# Minibinder design against an RloB-like protein

The target is an RloB-like protein from Bacillota.

Target sequence: MTERKETRQYTLTVEGETEKMYFEWLQKEINTSENARYKVKINASIQQFPLSYIKKLNTKSTPSVVHICDVEGKSAEDIEKFHNVLSQLKEAKEQKHVEYRLGYTNLTFELWMILHKKECNSPFSDRSQYLAPINSAYNEKFNSLKSYKEERNFKRCLSKLSLSDVKDAVRRAEKITRNNKEIGNPQKSYKGFRYYQDNPSLSIWKIVEEILTECIQ

Starting binder: MTEKERKAAELLFMRLFMAAKKNSGGNPNNPVRRFIFSIADDPEKRERFLERLAAAIRAAEGQ

Predicted structure:
Amino acid sequence: MTERKETRQYTLTVEGETEKMYFEWLQKEINTSENARYKVKINASIQQFPLSYIKKLNTKSTPSVVHICDVEGKSAEDIEKFHNVLSQLKEAKEQKHVEYRLGYTNLTFELWMILHKKECNSPFSDRSQYLAPINSAYNEKFNSLKSYKEERNFKRCLSKLSLSDVKDAVRRAEKITRNNKEIGNPQKSYKGFRYYQDNPSLSIWKIVEEILTECIQ
Amino acid sequence: MTEKERKAAELLFMRLFMAAKKNSGGNPNNPVRRFIFSIADDPEKRERFLERLAAAIRAAEGQ
């Protein structure tokens, strides 16, 4: 086994506490793994308005950031909210020369968490429908997504995961992405960012895959 | 606040944020822009502002 000696850094902006806790957990799992090639530092900060964030960022030392966010739906209001975020990412890139990449989940981050334990290939009309798959995936009996997201409850779910589960989640998400291409799920382009219109779809797996590929044997 | 109220409040605030950016013409000293950006930049201030928006929405609905 090779002794760990270098740190790889990743900068993320996320929209909520569960995303932040997830990436902090991932950092800890990698850094305690016997298979780690590097130490990892995942700087995940909660920033729902990336354009406001980049005004305070020292971009000389942070040339690339990944924004983690939800699509939430395809109503005019949901699309407007998501497009607002994409506009902010585009403007942040232009103002500060930061490469702001997109790590989305459609409908929401809960899809990504489910994929750690099981397939989740059916479209849903509402995020509340993720509750039953979450309970099944984590052998829990939460009565609401709000309860699931409480720190103690969410961390209990994280404690049931391993890096092998993360690799499985990447594999399942990649399969979803290939299937979306094959079935002709409309792929939209807005402000230079591409995403699939219909759920399930996601790109958050790409930054996770990148971290695993660089930092785990 | 309910999930529906939160979504409505978030959308309204995002519209205010973009309007403040546009109407300031890029002037960082514009007082409306400074106010809105200070709220957007601080998760605690933003949460309190969203609660106020949700309360206003409830009052407008007559409940």

All structures and effects on binding described here are computational predictions, with nothing measured experimentally.

## 1. E10Q and F17P

The first mutant carries E10Q and F17P in binder helix 1. The starting design, our initial reference, has no reliable binding mode, so neither original residue has known partners.

The pair is predicted to be harmful, and the binder remains unplaced. Proline may disrupt the helix, though its effect cannot be separated from that of Q10.

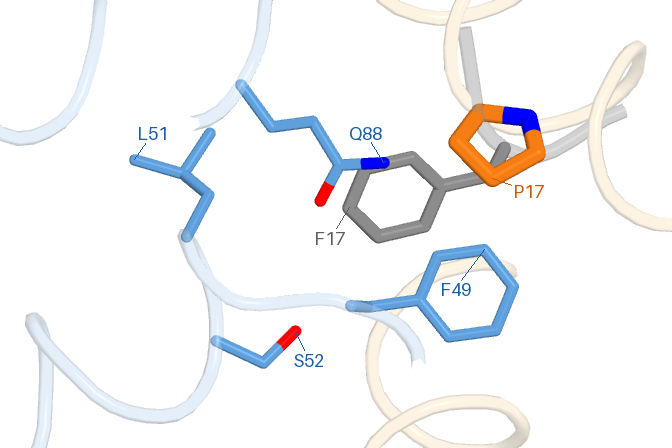
F17P near target F49, L51, S52 and Q88, with the old side chain gray, the new one orange and target residues blue. Each close-up shows one of several predicted models, with close polar atoms joined by dashes; some don't hold up in repeat predictions, and the text doesn't count them.

## 2. P43A

P43A replaces a proline in binder helix 3, again with no contacts to assign.

The replacement is predicted to be neutral, and the reference stays. Alanine generally suits a helix, but no definite docking emerges.

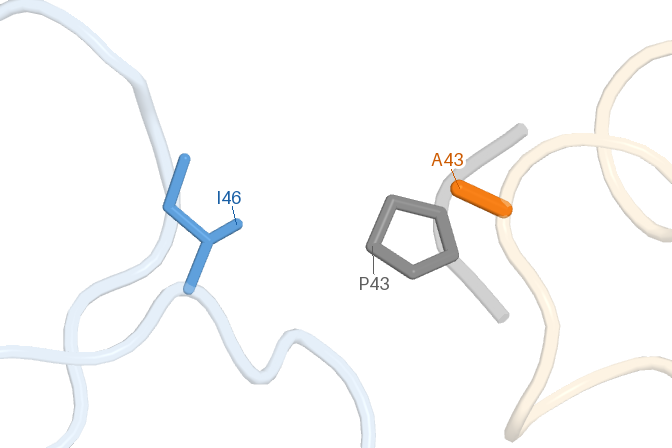
P43A shown with target I46.

## 3. P43W and R46N

P43W and R46N alter helix 3 together, at positions with no established target partners.

The computed effect is harmless but brings no gain, so neither is kept. With the binder's placement still uncertain, there are no contacts to interpret.

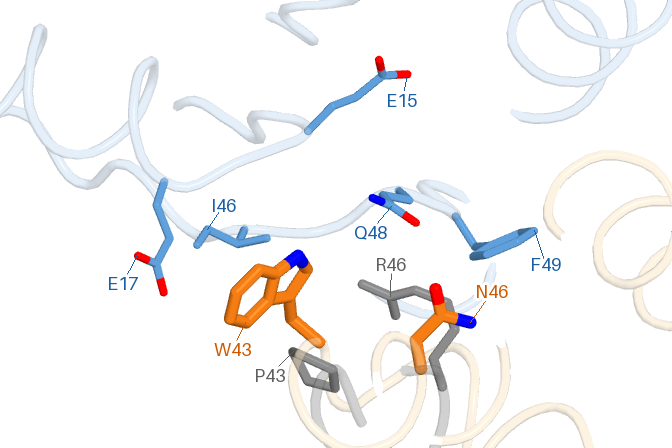
R46N and P43W with target E15, E17, I46, Q48 and F49.

## 4. R46Y and R52F

R46Y and R52F exchange helix 3 arginines, neither with known contacts, for aromatic residues.

This combination is predicted to be helpful and becomes the reference, now with a defined binding mode. Binder Y46 rests against Q48 and F49 in a target loop, while binder F52 has no consistent partner. Aromatic packing at the loop plausibly anchors the binder, but F52 could contribute indirectly, and neither replacement is tested alone.

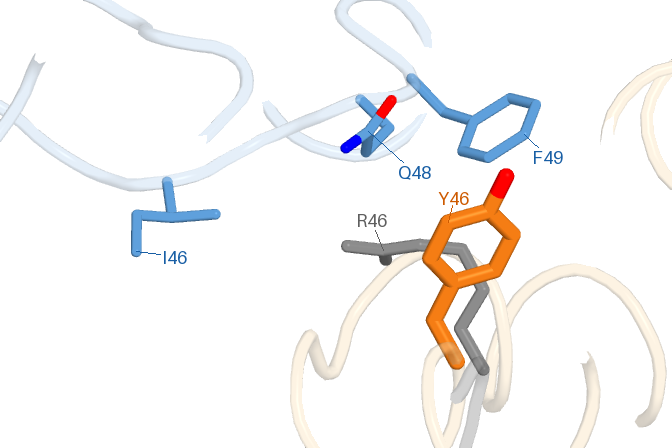
R46Y beside target I46, Q48 and F49.

## 5. F17M

F17M changes a helix 1 phenylalanine that lies against target F49 and Q88.

The prediction is that methionine is harmful, and the binder can no longer be placed reliably. Although hydrophobic, its flexible chain probably cannot reproduce the broad, rigid face of the ring.

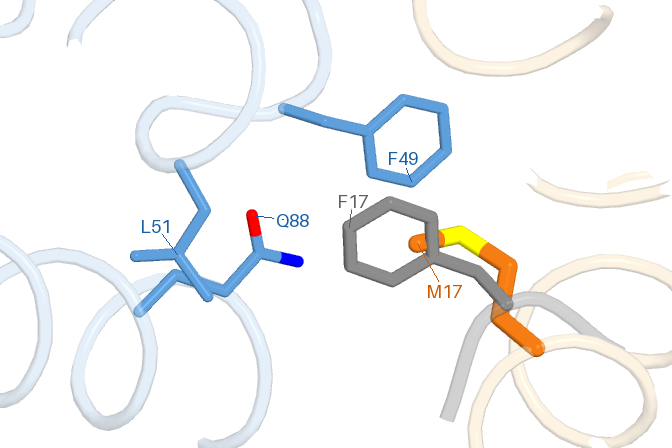
F17M with target F49, L51 and Q88.

## 6. R15Y

In helix 1, binder R15 forms a salt bridge with target E80. This mutant carries R15Y.

Tyrosine here is predicted to be harmful, leaving the docking uncertain. The likely cost is the loss of a positive charge opposite the glutamate.

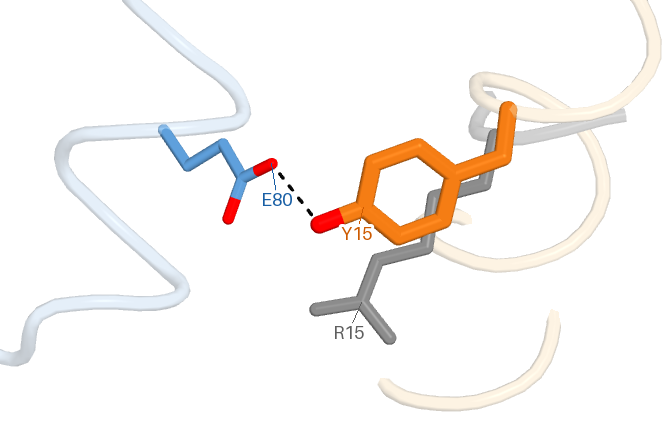
R15Y opposite target E80.

## 7. R15H and D41Y

R15H changes the same partner of target E80. It comes with D41Y in helix 2, where the aspartate only grazes target Q47, S52, Y53 and K56.

Together they are predicted to be very harmful, and no dependable binding mode remains. Histidine is short and mostly uncharged, so it probably fails to sustain the salt bridge. Tyrosine may also crowd the interface, but the blame cannot be divided.

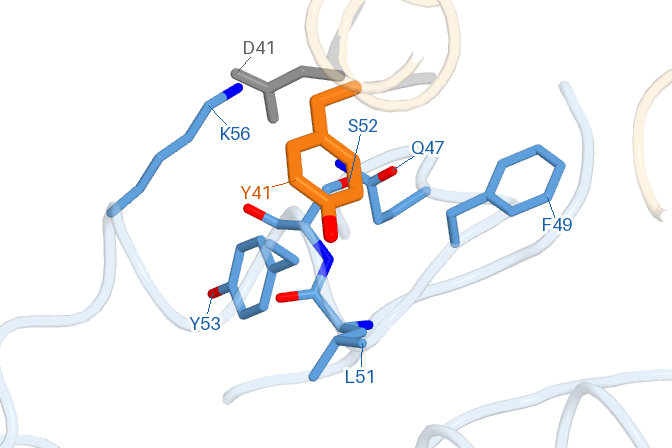
D41Y, overlaid on the reference pose, with target Q47, F49, L51, S52, Y53 and K56.

## 8. L11V and M18H

L11V and M18H both fall in helix 1. Binder L11 leans on target E77 and E80, and M18 on N84 of the same target helix.

A strongly harmful effect is predicted, with the binder losing its defined position. Valine has less reach and favors helices less than leucine, while histidine is stiffer and more polar than methionine. Either could disturb the fit between the helices.

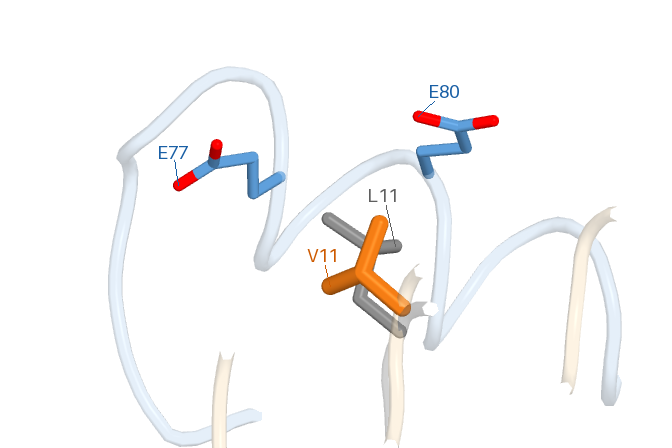
L11V beside target E77 and E80.

## 9. M14Y

M14Y replaces a helix 1 methionine that contacts target K81 and N84.

The replacement is predicted to be helpful, and the reference now carries Y14 alongside Y46 and F52. The tyrosine keeps those neighbors, extends to target F49 and V85, and hydrogen-bonds to the backbone of Q48, while its own backbone bonds to N84. Binder F17 also gains contact with target S52. A long aromatic side chain with a polar tip seems well suited to spanning the target's helix and loop.

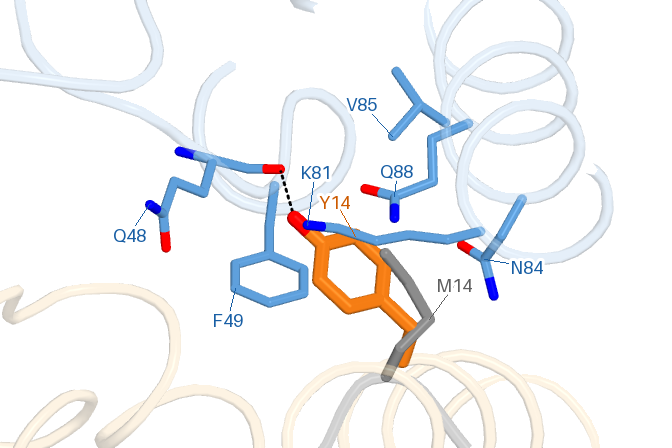
M14Y among target Q48, F49, K81, N84, V85 and Q88.

## 10. F13H and A40V

Binder F13 in helix 1 and A40 in helix 2 both touch target F49. The mutant combines F13H with A40V.

In the prediction, this pair is severely harmful and the docking becomes unreliable. Histidine offers F49 a more polar surface, and valine adds a branch where space may be tight. Either or both could spoil the enclosure of that ring.

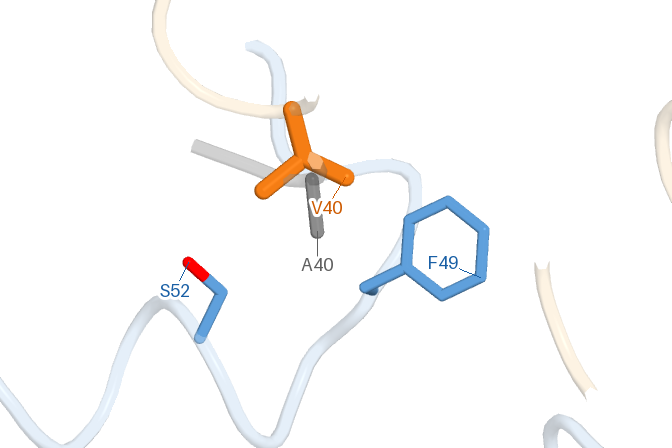
A40V near target F49 and S52.

## 11. F17L

F17L returns to the binder phenylalanine, which now contacts target F49, L51, S52 and Q88.

Leucine is predicted to be harmful. It retains only F49, and although binder F37 picks up target L51, binder Y14 loses its bond to the Q48 backbone and Y46 loses contact with Q48. Taken with the methionine result, this suggests that position 17 needs the size and shape of a ring as well as hydrophobicity.

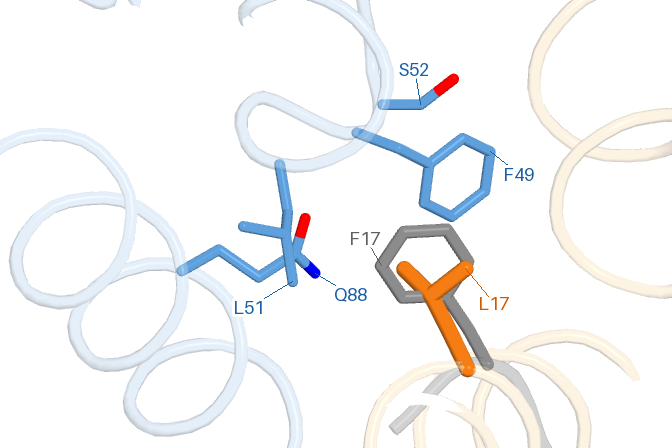
F17L with target F49, L51, S52 and Q88.

## 12. E10R and Y46K

E10R reverses the charge of a helix 1 glutamate that pairs with target K81 but also sits near the like-charged E72. Y46K replaces the binder ring lying against target Q48 and F49.

The mutant is predicted to be highly harmful and has no trustworthy placement. Arginine might suit E72 but would face a positive K81, while lysine gives up the aromatic contact with the loop. Their separate costs are unknown.

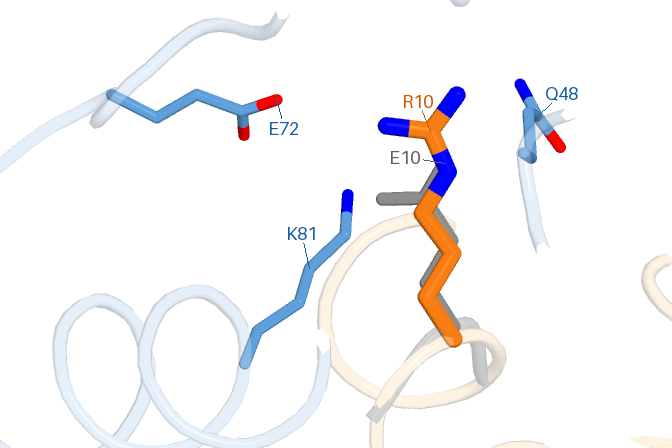
E10R, superimposed on the reference pose, with target Q48, E72 and K81.

## 13. K7H

Near the start of helix 1, K7H replaces the lysine that makes a salt bridge to target D78.

This single replacement is predicted to be very harmful, and the binding mode is no longer well defined. Histidine probably lacks both the reach and the steady positive charge to secure this end of the helix.

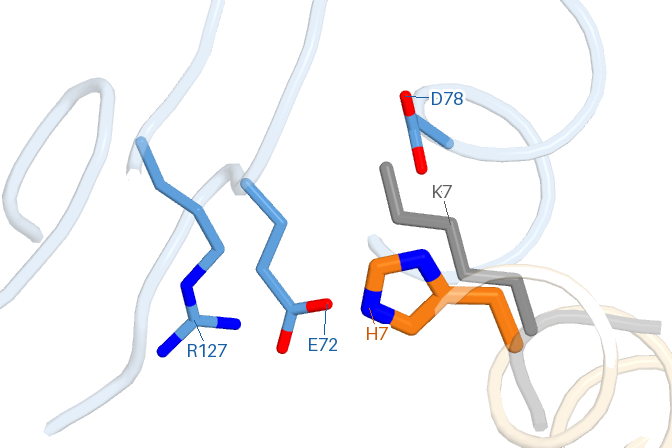
K7H with target E72, D78 and R127.

## 14. Y14Q

Y14Q exchanges the binder tyrosine that contacts target F49, K81, N84 and V85 and bonds to N84 and the Q48 backbone.

Glutamine is predicted to be harmful. It still touches F49 and K81 and hydrogen-bonds to N84, but V85 and the Q48 bond are lost. Binder M18 gains contact with N84, while F17 and D41 lose their hold on target S52. Like methionine, glutamine seems too slender to fill the space as tyrosine does.

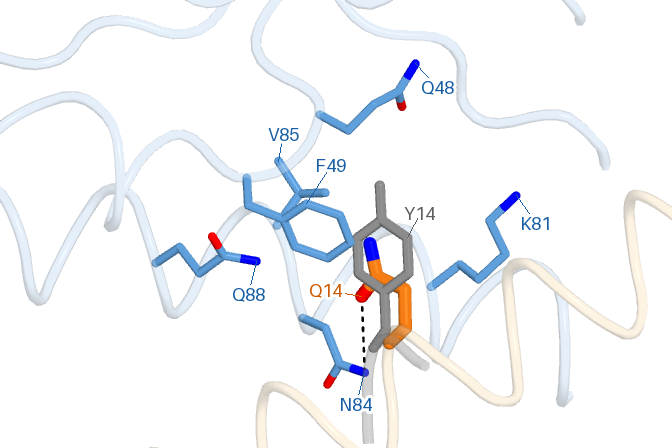
Y14Q among target Q48, F49, K81, N84, V85 and Q88.

## 15. M18R

M18R alters a helix 1 residue that, in the current reference, only brushes target N84, Q88 and E91.

The computed effect is harmful, even though R18 forms a salt bridge with target E80 and binder D41 forms one with K55. Binder F17 and F37 both lose contact with target S52. The new charge pairs may come with a shift that costs more in packing than they return.

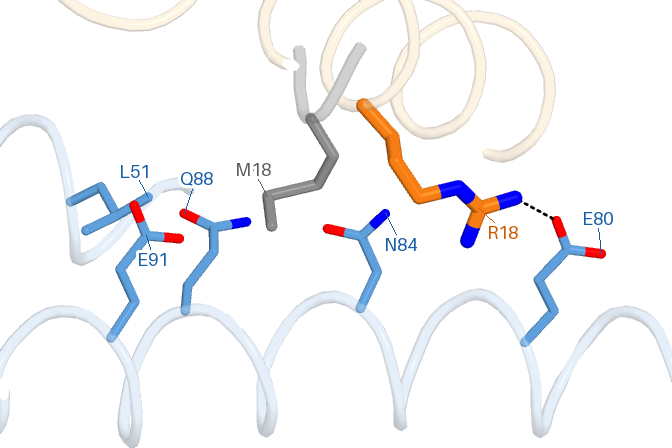
M18R with target L51, E80, N84, Q88 and E91.

## 16. L11H

L11H replaces the helix 1 leucine lying along target E77, E80 and K81.

Histidine is predicted to be harmless, with no real change, and the reference keeps leucine. H11 contacts E77, D78 and K81 and hydrogen-bonds to D78, while binder R15 and M18 settle against target E80 and N84, respectively. However, the salt bridge from binder E10 to K81 disappears, as do the contacts of F17 and F37 with target S52. Gains and losses appear to cancel.

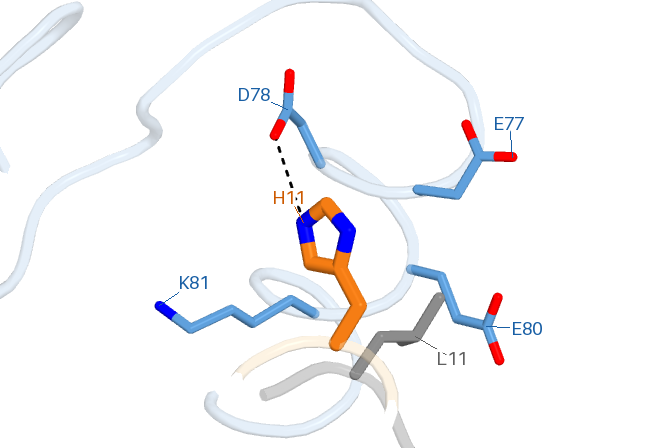
L11H beside target E77, D78, E80 and K81.

## 17. K21Y

Farther along helix 1, K21Y replaces a lysine that lies against target L51 and E91 and forms a salt bridge with the latter.

Tyrosine is predicted to be very helpful and joins the reference. It contacts L51, E91 and Q95, hydrogen-bonding to E91 and Q95. Binder D41 gains a hydrogen bond to target Q47 and a salt bridge to K55, while Y14 still bonds to Q48, though no longer to its backbone. The ring probably covers L51 better than lysine does, with its hydroxyl satisfying the polar neighbors.

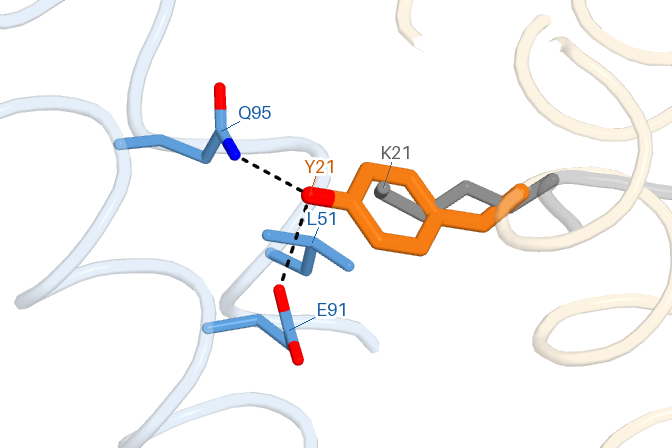
K21Y with target L51, E91 and Q95.

## The resulting design and what the target favors

The best design carries M14Y, K21Y, R46Y and R52F. It has a well-defined modelled interface and is predicted to bind far better than the start.

Final binder: MTEKERKAAELLFYRLFMAAYKNSGGNPNNPVRRFIFSIADDPEKYERFLEFLAAAIRAAEGQ

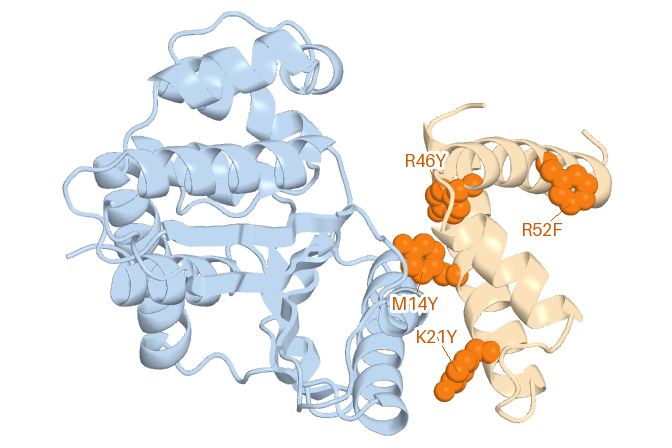
The final complex, with the target pale blue, the binder pale orange and side chains that differ from the start as orange spheres.

The predictions favor an aromatic core around target F49, formed by binder F13, Y14, F17 and Y46, with a small A40 alongside. Phenylalanine at 17 also reaches target L51, S52 and Q88. Tyrosine is preferred at 14 and 21, where packing combines with hydrogen bonds to target Q48, or to E91 and Q95. Support for F13, A40 and Y46 is less direct, because each was changed only alongside another replacement.

Around this core, the models favor complementary charges: binder K7 opposite target D78, R15 opposite E80, and, less certainly, E10 opposite K81 and D41 opposite K55. Binder F37 and D41 also engage target S52. Position 11 accepts leucine or histidine.

The predictions argue against non-aromatic side chains at 14 and 17, removing the positive charge at 7 or 15, and arginine at 18. An added salt bridge appears to be a poor trade when it loosens the aromatic packing.